# Fitting a helical minibinder to a mixed polar and nonpolar surface

A surface that mixes nonpolar side chains, charges and exposed backbone poses a chemical problem: a binder must cover the greasy parts without stranding polar groups that were previously satisfied by water. The target here, an SRPBCC domain-containing protein from Nocardia, presented such a surface to a 73-residue minibinder. All structures and binding effects below are model predictions, and experiments might show otherwise.

Target sequence: MSRSRARLHTIDGYVLRFERDLVWQPPERLWSLLTEERTPAVGGPAPVRSTNAHVEAGELVGVEPPRRLEYRWRHDGAVAGTVRWSFEADPDLGVRVELRQTLPDGLARLRPELLAAWHVQLELFFAATQGDIRCPWPADRVAALTARYAAGLGE

Starting binder: NRRRTIEFYTFDANGNAVGPEAFTFSDDIDEIEEAKDIAERFLRNAQEAGDFDLVYYANEQLLTALRALREAR

Modelled complex:
């Protein structure tokens, strides 16, 4: 069964989107894990570390605890778009986690790597919400997912 | 008659996961609540075992039951 979904959508470029529903988790717990218990503020640095060498987290542009964190991301020093984490509570089901990243057409070649890195980062984030987690960064899985995403995109 | 299925593992005396097994249920509230109970036990057992892949798998099964319950109410 698929553990995350990526969707390609373009208006001025590409939007990469992942969505997962997690039972038994409130948005506040996810927020605490994402921000590492720091207090983020618009205009300040994003507390989120990227495991993808192509993505450098930059300035926060939206902070709505515990529901939404949005920041610019950079590639080779230049602003390339935004990343938004959203946590939407559902009193019957738990929480929906959404991650969205925008990127310009000029960086379309990075999509397989971006998708694979986010896929794995979200797996690790989910594991952390469950209290388990001594998984090392799974480089072989990232490489395999990169190839899978590239094939799905016709690359 | 809409029928849905959840899948789950049980755990033997040594803590090894055995399965998957299936439970098929209708829109009957009692059957949906049984599915929910099964999925909840699976999730708790997977968490106790520390098996992340099964924790995620159990999360999906419990969502199936919870969505069915919401629709039936």
């Amino acid at each position: 069964m698929s553990r995350s979904r990526a969707r390609l959508h373009t208006i001025d470029g590409y939007v990469l989107r992942f969505e997962r529903d997690l039972v038994w988790q409130p948005p506040e717990r996810l927020w605490s894990l994402l921000t590492e218990e720091r207090t983020p503020a618009v205009g300040g640095p994003a507390p989120v570390r990227s495991t993808n060498a192509h993505v450098e987290a930059g300035e926060l542009v939206g902070v709505e605890p515990p529901r939404r964190l949005e920041y610019r991301w950079r590639h080779d020093g230049a602003v390339a778009g935004t990343v938004r984490w959203s946590f939407e509570a559902d009193p019957d089901l738990g929480v929906r986690v959404e991650l969205r990243q925008t990127l310009p057409d000029g960086l379309a070649r990075l999509r397989p790597e971006l998708l694979a890195a986010w896929h794995v980062q979200l797996e690790l984030f989910f594991a952390a919400t469950q209290g388990d987690i001594r998984c090392p960064w799974p480089a072989d899985r990232v490489a395999a997912l990169t190839a899978r995403y590239a094939a799905g995109l016709g690359e | 008659n809409r029928r849905r299925t959840i899948e789950f593992y049980t755990f033997d005396a040594n803590g090894n996961a055995v399965g998957p097994e299936a439970f098929t249920f209708s829109d009957d509230i009692d059957e949906i609540e049984e599915a929910k109970d099964i999925a909840e036990r699976f999730l708790r057992n997977a968490q106790e075992a520390g098996d992340f892949d099964l924790v995620y798998y159990a999360n999906e099964q419990l969502l199936t039951a919870l969505r069915a319950l919401r629709e039936a109410r």

Two binder helices formed the starting interface. Helix 1 lay against the target's W24 and Q130. Helix 2 ran from the target's helical F126 and A127, across its strand residues D21 and V23, to its D90, D92 and L93. Each step made one or two replacements in the parent, meaning the best binder so far, and was judged against it.

## Helix 2 against the target's helical face

Step 1 made the replacement F52→Y, where phenylalanine had rested on target A127. Predicted binding improved, and the variant became the parent. The tyrosine lay against target E123, L124 and C135, while binder Q47 gained a hydrogen bond to the backbone of target Q130. No hydrogen bond appeared for the new hydroxyl, so the benefit probably came from a better-seated ring.

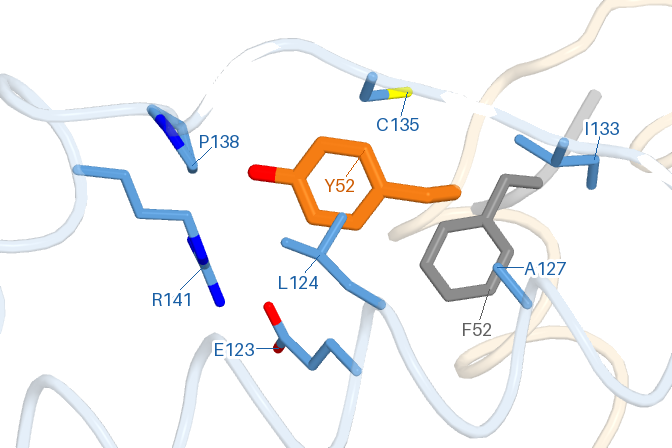
F52→Y near target E123, L124, A127 and C135, with the old side chain in gray, the new one in orange and target residues in blue. Each close-up shows one of several predicted models, with close polar atoms joined by dashes; the description keeps to bonds found in a majority of the models.

Step 2 combined R44→W and Y52→W. The arginine had leaned on target W24, and the tyrosine on target E123, L124 and C135. The pair ranked worse. Binder W44 only grazed the target's tryptophan, binder W52 shifted to target A127 and I133, and binder Q47 lost its hold on target Q130. The larger rings seemed to fit less well, although neither could be blamed alone.

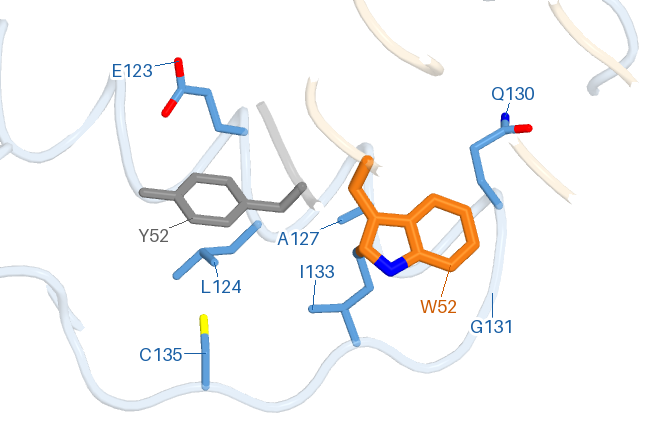
Y52→W among target E123, L124, A127, I133 and C135.

In step 3, Y52→R accompanied Y56→W. The first tyrosine occupied the same site as before, while the second hydrogen-bonded to target R20 and touched target F126. Predicted affinity was lower. Binder R52 formed a salt bridge with target D132 but left E123 and L124; binder W56 touched target R20, L22 and F126 without the hydrogen bond. Binder Q47 again lost target Q130. An exposed salt bridge, which competes with water, apparently could not repay these combined losses.

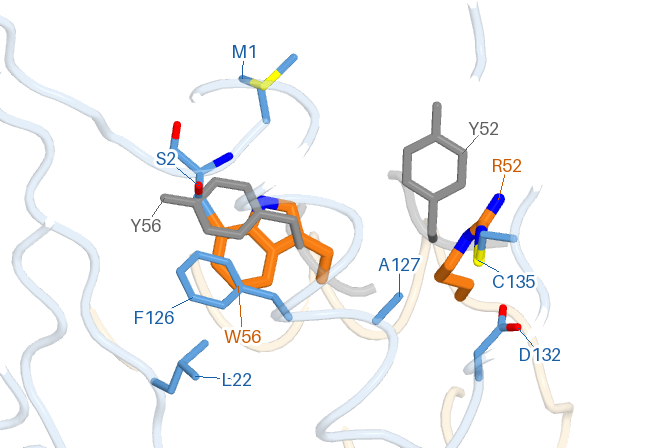
Y52→R and Y56→W near target L22, F126, A127, D132 and C135.

## The binder's C-terminus

Step 4 introduced R73→K at the end of the chain, where arginine had no lasting target contact. Predicted binding was essentially unchanged, and the parent was retained. Lysine made no lasting contact either, and it preserved the positive charge.

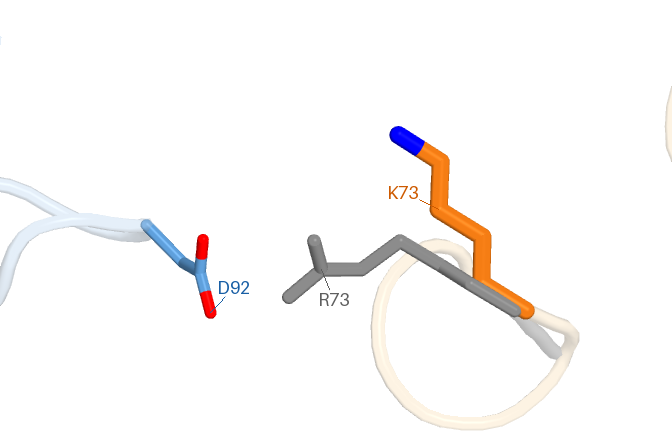
R73→K, with target D92 nearby.

## Around target Q130 and the neighboring strand

Step 5 paired Q47→A with D53→L. The glutamine had hydrogen-bonded to the backbone of target Q130, and the aspartate had only brushed target R141. This variant ranked better, and both replacements were carried forward. Alanine barely reached target Q130 and I133, but leucine settled against target R141. Binder L43, V55 and L63 also gained contacts with target Q130, A127 and L93, respectively. Arginine has a hydrocarbon stem that can support a leucine, and closer nonpolar contact may have outweighed the lost hydrogen bond. The two contributions were not separated.

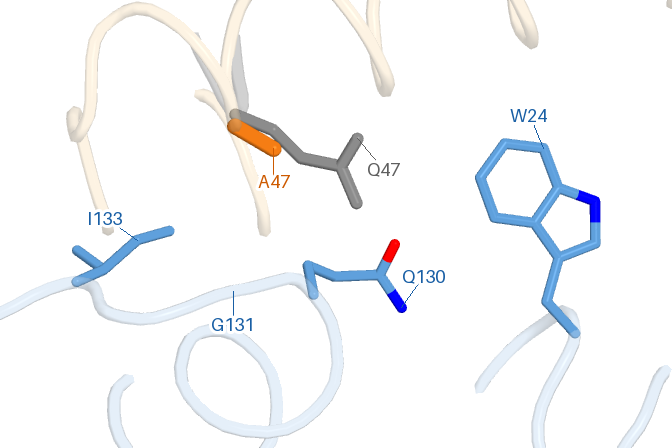
Q47→A beside target W24, Q130 and I133.

Step 6 tested V55→I, where valine touched target F126, A127 and Q130. The ranking hardly moved, so valine stayed. Isoleucine kept all three partners and also reached target I133, suggesting room for an extra carbon but little reward for it.

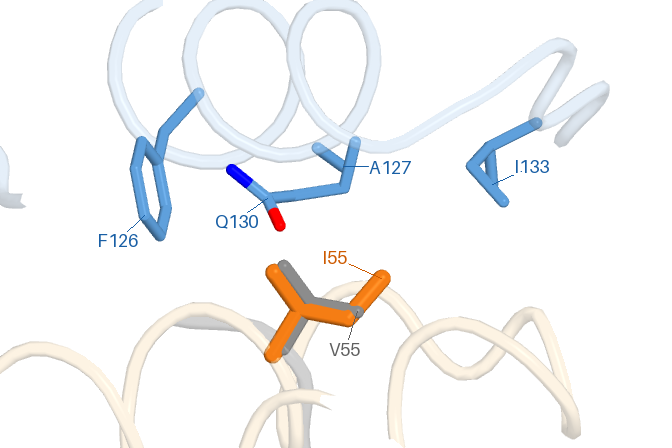
V55→I against target F126, A127, Q130 and I133.

Step 7 repeated V55→I at that site and added N59→Q. The asparagine had hydrogen-bonded to the backbone of target D21 and V23 and lain against L22, V23 and F126. Predicted affinity remained level, and neither replacement was kept. Glutamine preserved both backbone bonds, though it lost the nonpolar contact with target V23, and binder L43 lost target Q130. Either amide could apparently satisfy the strand.

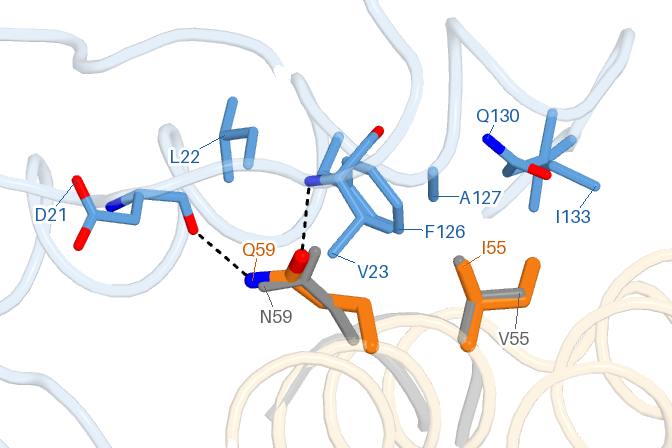
N59→Q and V55→I near target D21, L22, V23, F126 and I133.

## The binder's sheet

Step 8 made A22→P in a binder strand, at a residue with no persistent target contact. The variant ranked about the same and was set aside. Proline likewise stayed clear of the target, and the loss of a contact between binder L66 and target V23 had no evident cost.

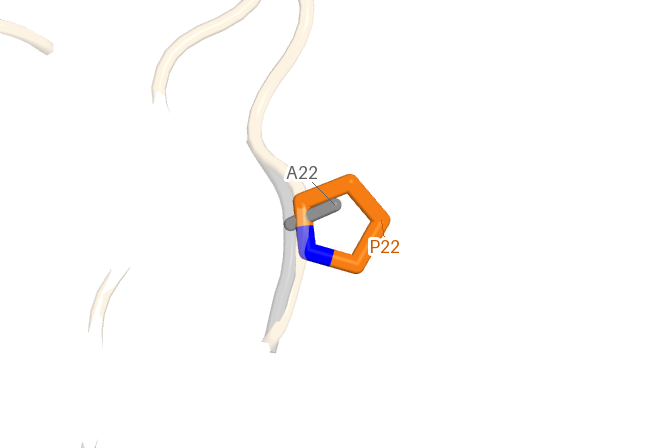
A22→P, with no target residue close enough to be drawn.

## From target R20 to L93

Step 9 examined Y56→W alone. In the current parent, tyrosine hydrogen-bonded to target S2 and R20 and lay against R20, E123 and F126. Predicted binding was little changed, leaving the parent in place. Tryptophan gave up the hydrogen bonds but added contact with target L22, perhaps an even trade. This hinted that Y52→R had been the costlier part of step 3, although the parents differed.

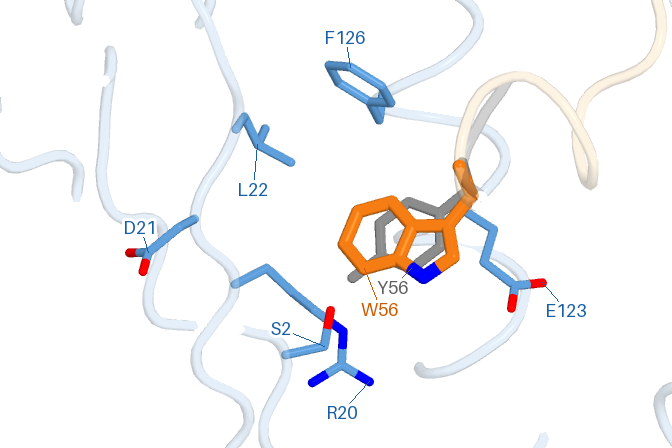
Y56→W among target S2, R20, L22, E123 and F126.

Step 10 combined L62→F and L63→F. The first leucine had touched target V23 and W24, and the second target D21, V23 and L93. Predicted affinity was far lower. The binder could no longer be placed reliably, so no new contacts could be read. Two rigid rings may have been too bulky for space that leucines filled closely.

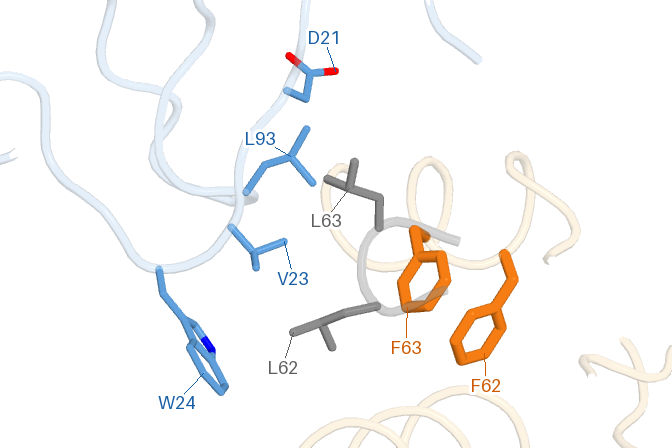
L62→F and L63→F laid onto the parent's pose, near target D21, V23, W24 and L93.

In step 11, L43→K replaced a leucine lying against target W24, F126 and Q130. The variant ranked worse. Lysine hydrogen-bonded to target Q130 and touched V23 but left both aromatic rings. Nonpolar cover for those rings was probably worth more than the new bond.

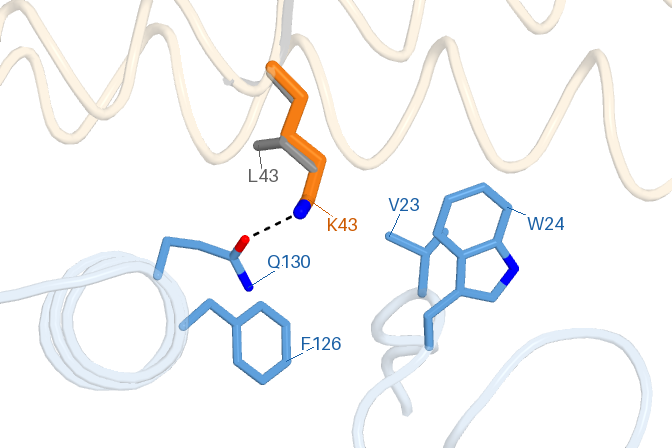
L43→K among target V23, W24, F126 and Q130.

Step 12 paired L62→F with L63→Q, again replacing the leucines that flanked target V23. Predicted binding was greatly reduced, and no dependable binding arrangement emerged. Phenylalanine at 62 was shared with step 10, making it a suspect, but it was never tested alone. Glutamine at 63 might also have placed a polar group against nonpolar neighbors.

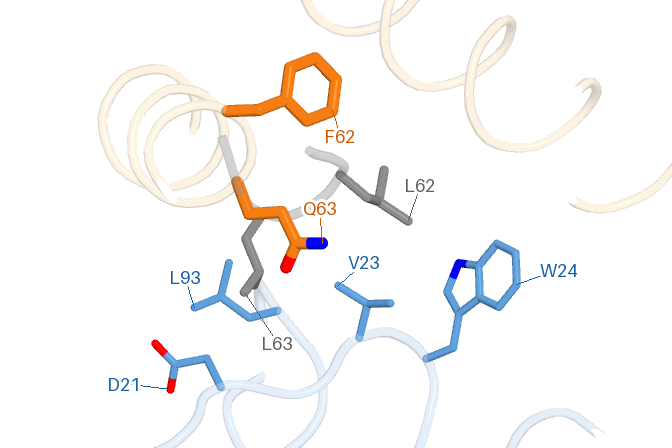
L62→F and L63→Q laid onto the parent's pose, beside target D21, V23, W24 and L93.

Step 13 made L66→F, where leucine contacted target V23 and L93. It ranked far worse, and the binder's position became uncertain. Since both side chains are nonpolar, size or shape was the likely difficulty, either at the interface or within the binder.

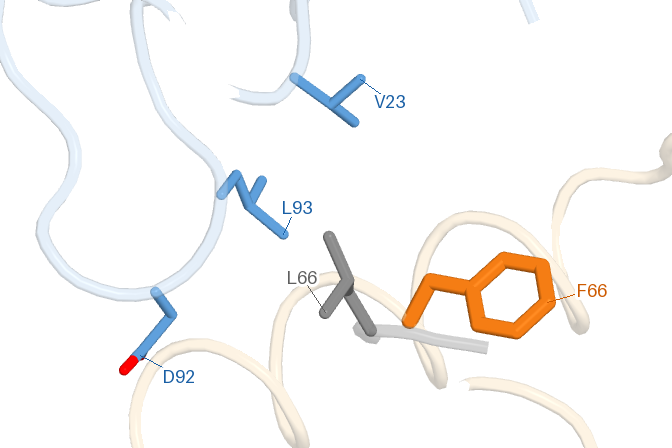
L66→F laid onto the parent's pose, near target V23, D92 and L93.

Step 14 introduced Y56→N, removing the tyrosine that bonded to target S2 and R20 and covered E123 and F126. Predicted affinity was higher, and this variant became the parent. Asparagine kept a hydrogen bond to target R20 and added one to the backbone of target E123. A short amide can both donate and accept hydrogen bonds, and linking these two partners apparently served better than either large ring.

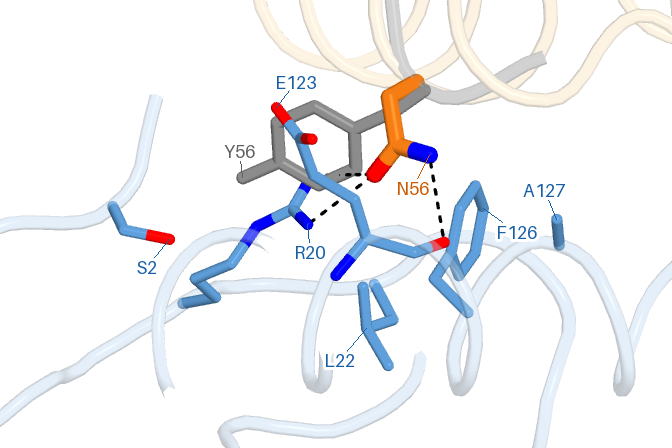
Y56→N near target S2, R20, E123 and F126.

## The charged and polar contacts of helix 2

Step 15 made R67→P. The arginine had formed a salt bridge with target D21, despite lying near the like-charged target R96. Predicted binding fell sharply. Proline made no lasting contact, binder R70 lost its bridge to target D92, and binder R44 and N59 lost contact with target W24 and V23, respectively. Proline lacks the backbone NH that a helix needs, so distortion probably compounded the missing charge.

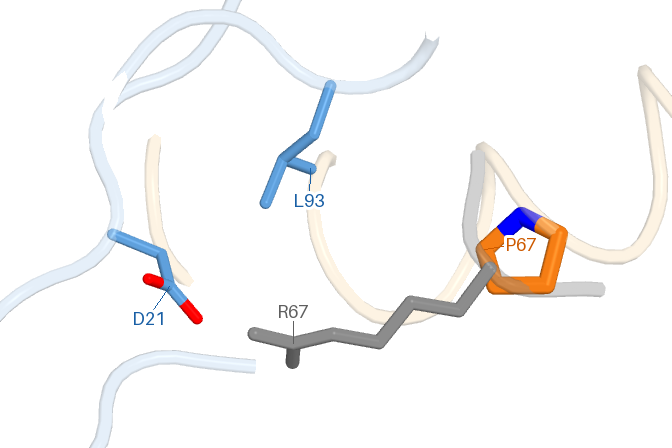
R67→P near target D21 and L93.

Step 16 combined N56→Y with R70→N. The asparagine had linked target R20 and E123, and the arginine had formed salt bridges with target D90 and D92 while touching L93. The pair ranked far worse. Tyrosine bonded to target S2 instead, and binder N70 merely touched target D92. Reversing step 14 presumably explained part of the drop, and losing both salt bridges plausibly deepened it.

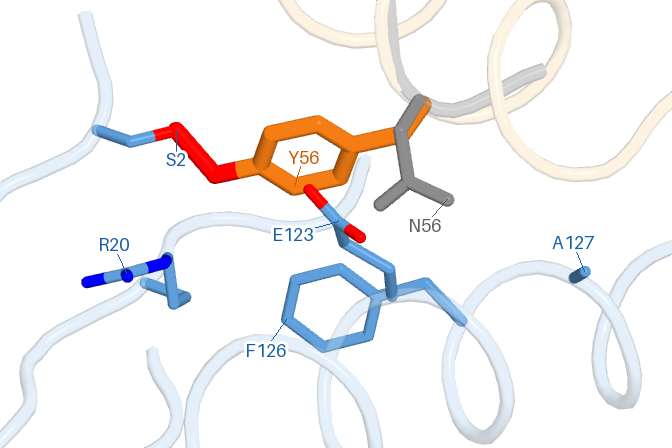
N56→Y near target S2, R20, E123 and F126.

In step 17, N59→A removed the amide that bonded to the backbone of target D21 and V23. Predicted affinity was lower. Alanine retained only a contact with target F126. Together with the tolerance of glutamine in step 7, this suggested that the backbone bonds mattered more than exact side-chain length.

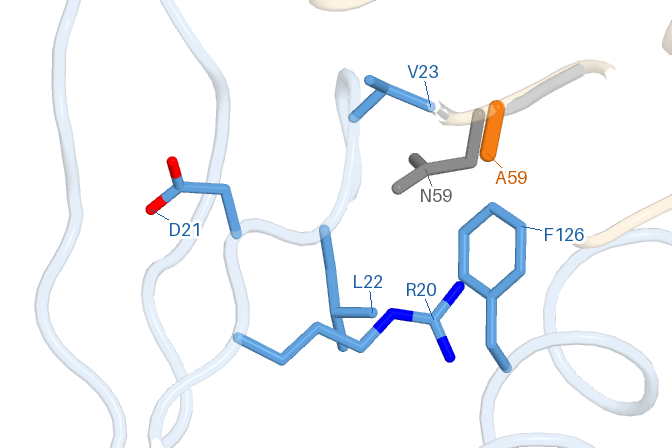
N59→A beside target D21, L22, V23 and F126.

Step 18 tested N56→F at the link between target R20 and E123. Predicted binding was greatly reduced, with no trustworthy placement of the binder. Phenylalanine, unlike the other residues tried here, has no side-chain hydrogen-bonding group. Yet tryptophan had been tolerated without such a bond to the target, so the contacts did not fully explain the loss.

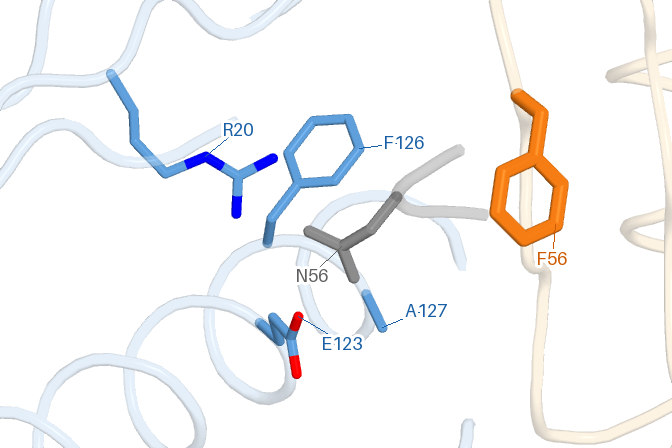
N56→F laid onto the parent's pose, near target R20, E123, F126 and A127.

## The binder's first strand

Step 19 made F8→Y at a position without sustained target contact. The ranking stayed about the same, and the parent was kept. Tyrosine also remained away from the interface, where its hydroxyl presumably had little to offer.

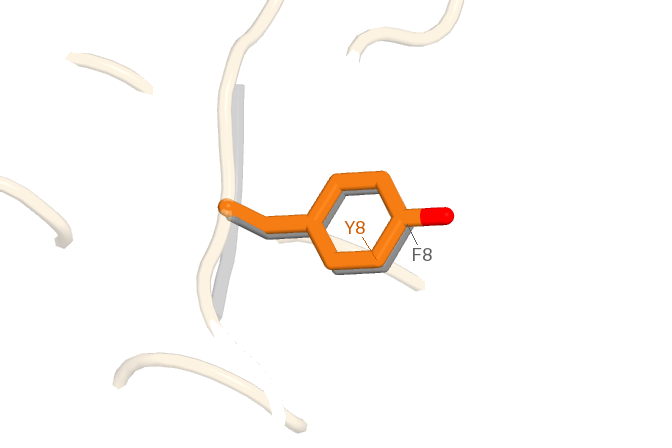
F8→Y, with no target residue within drawing range.

## The resulting interface

The best design was the variant from step 14, carrying Q47→A, F52→Y, D53→L and Y56→N. It ranked far better than the start, and its interface was predicted with confidence.

Final binder: NRRRTIEFYTFDANGNAVGPEAFTFSDDIDEIEEAKDIAERFLRNAAEAGDYLLVNYANEQLLTALRALREAR

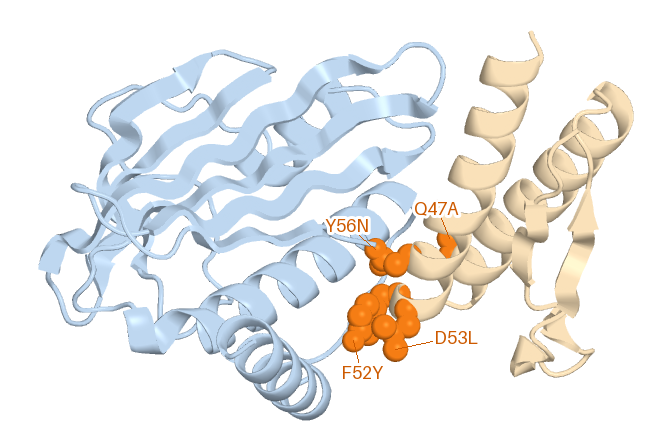
The final complex, with the target in pale blue, the binder in pale orange and side chains that differ from the start as orange spheres.

The predictions favored leucines at binder positions 43, 62, 63 and 66 over the target's nonpolar V23, W24 and L93. Against the target's helical face, they favored tyrosine at 52 and accepted valine or isoleucine at 55. Alanine at 47 and leucine at 53 were favored as a pair.

At the polar sites, they favored asparagine at binder position 56 to link target R20 with the E123 backbone, and an amide at 59 for the backbone of target D21 and V23. Binder R67 and R70 supplied positive charge to target D21, D90 and D92, although neither charge was tested in isolation. The predictions argued against phenylalanine at 56 or among the leucines of helix 2, lysine at 43, and proline within that helix. Replacements away from the interface offered no predicted gain.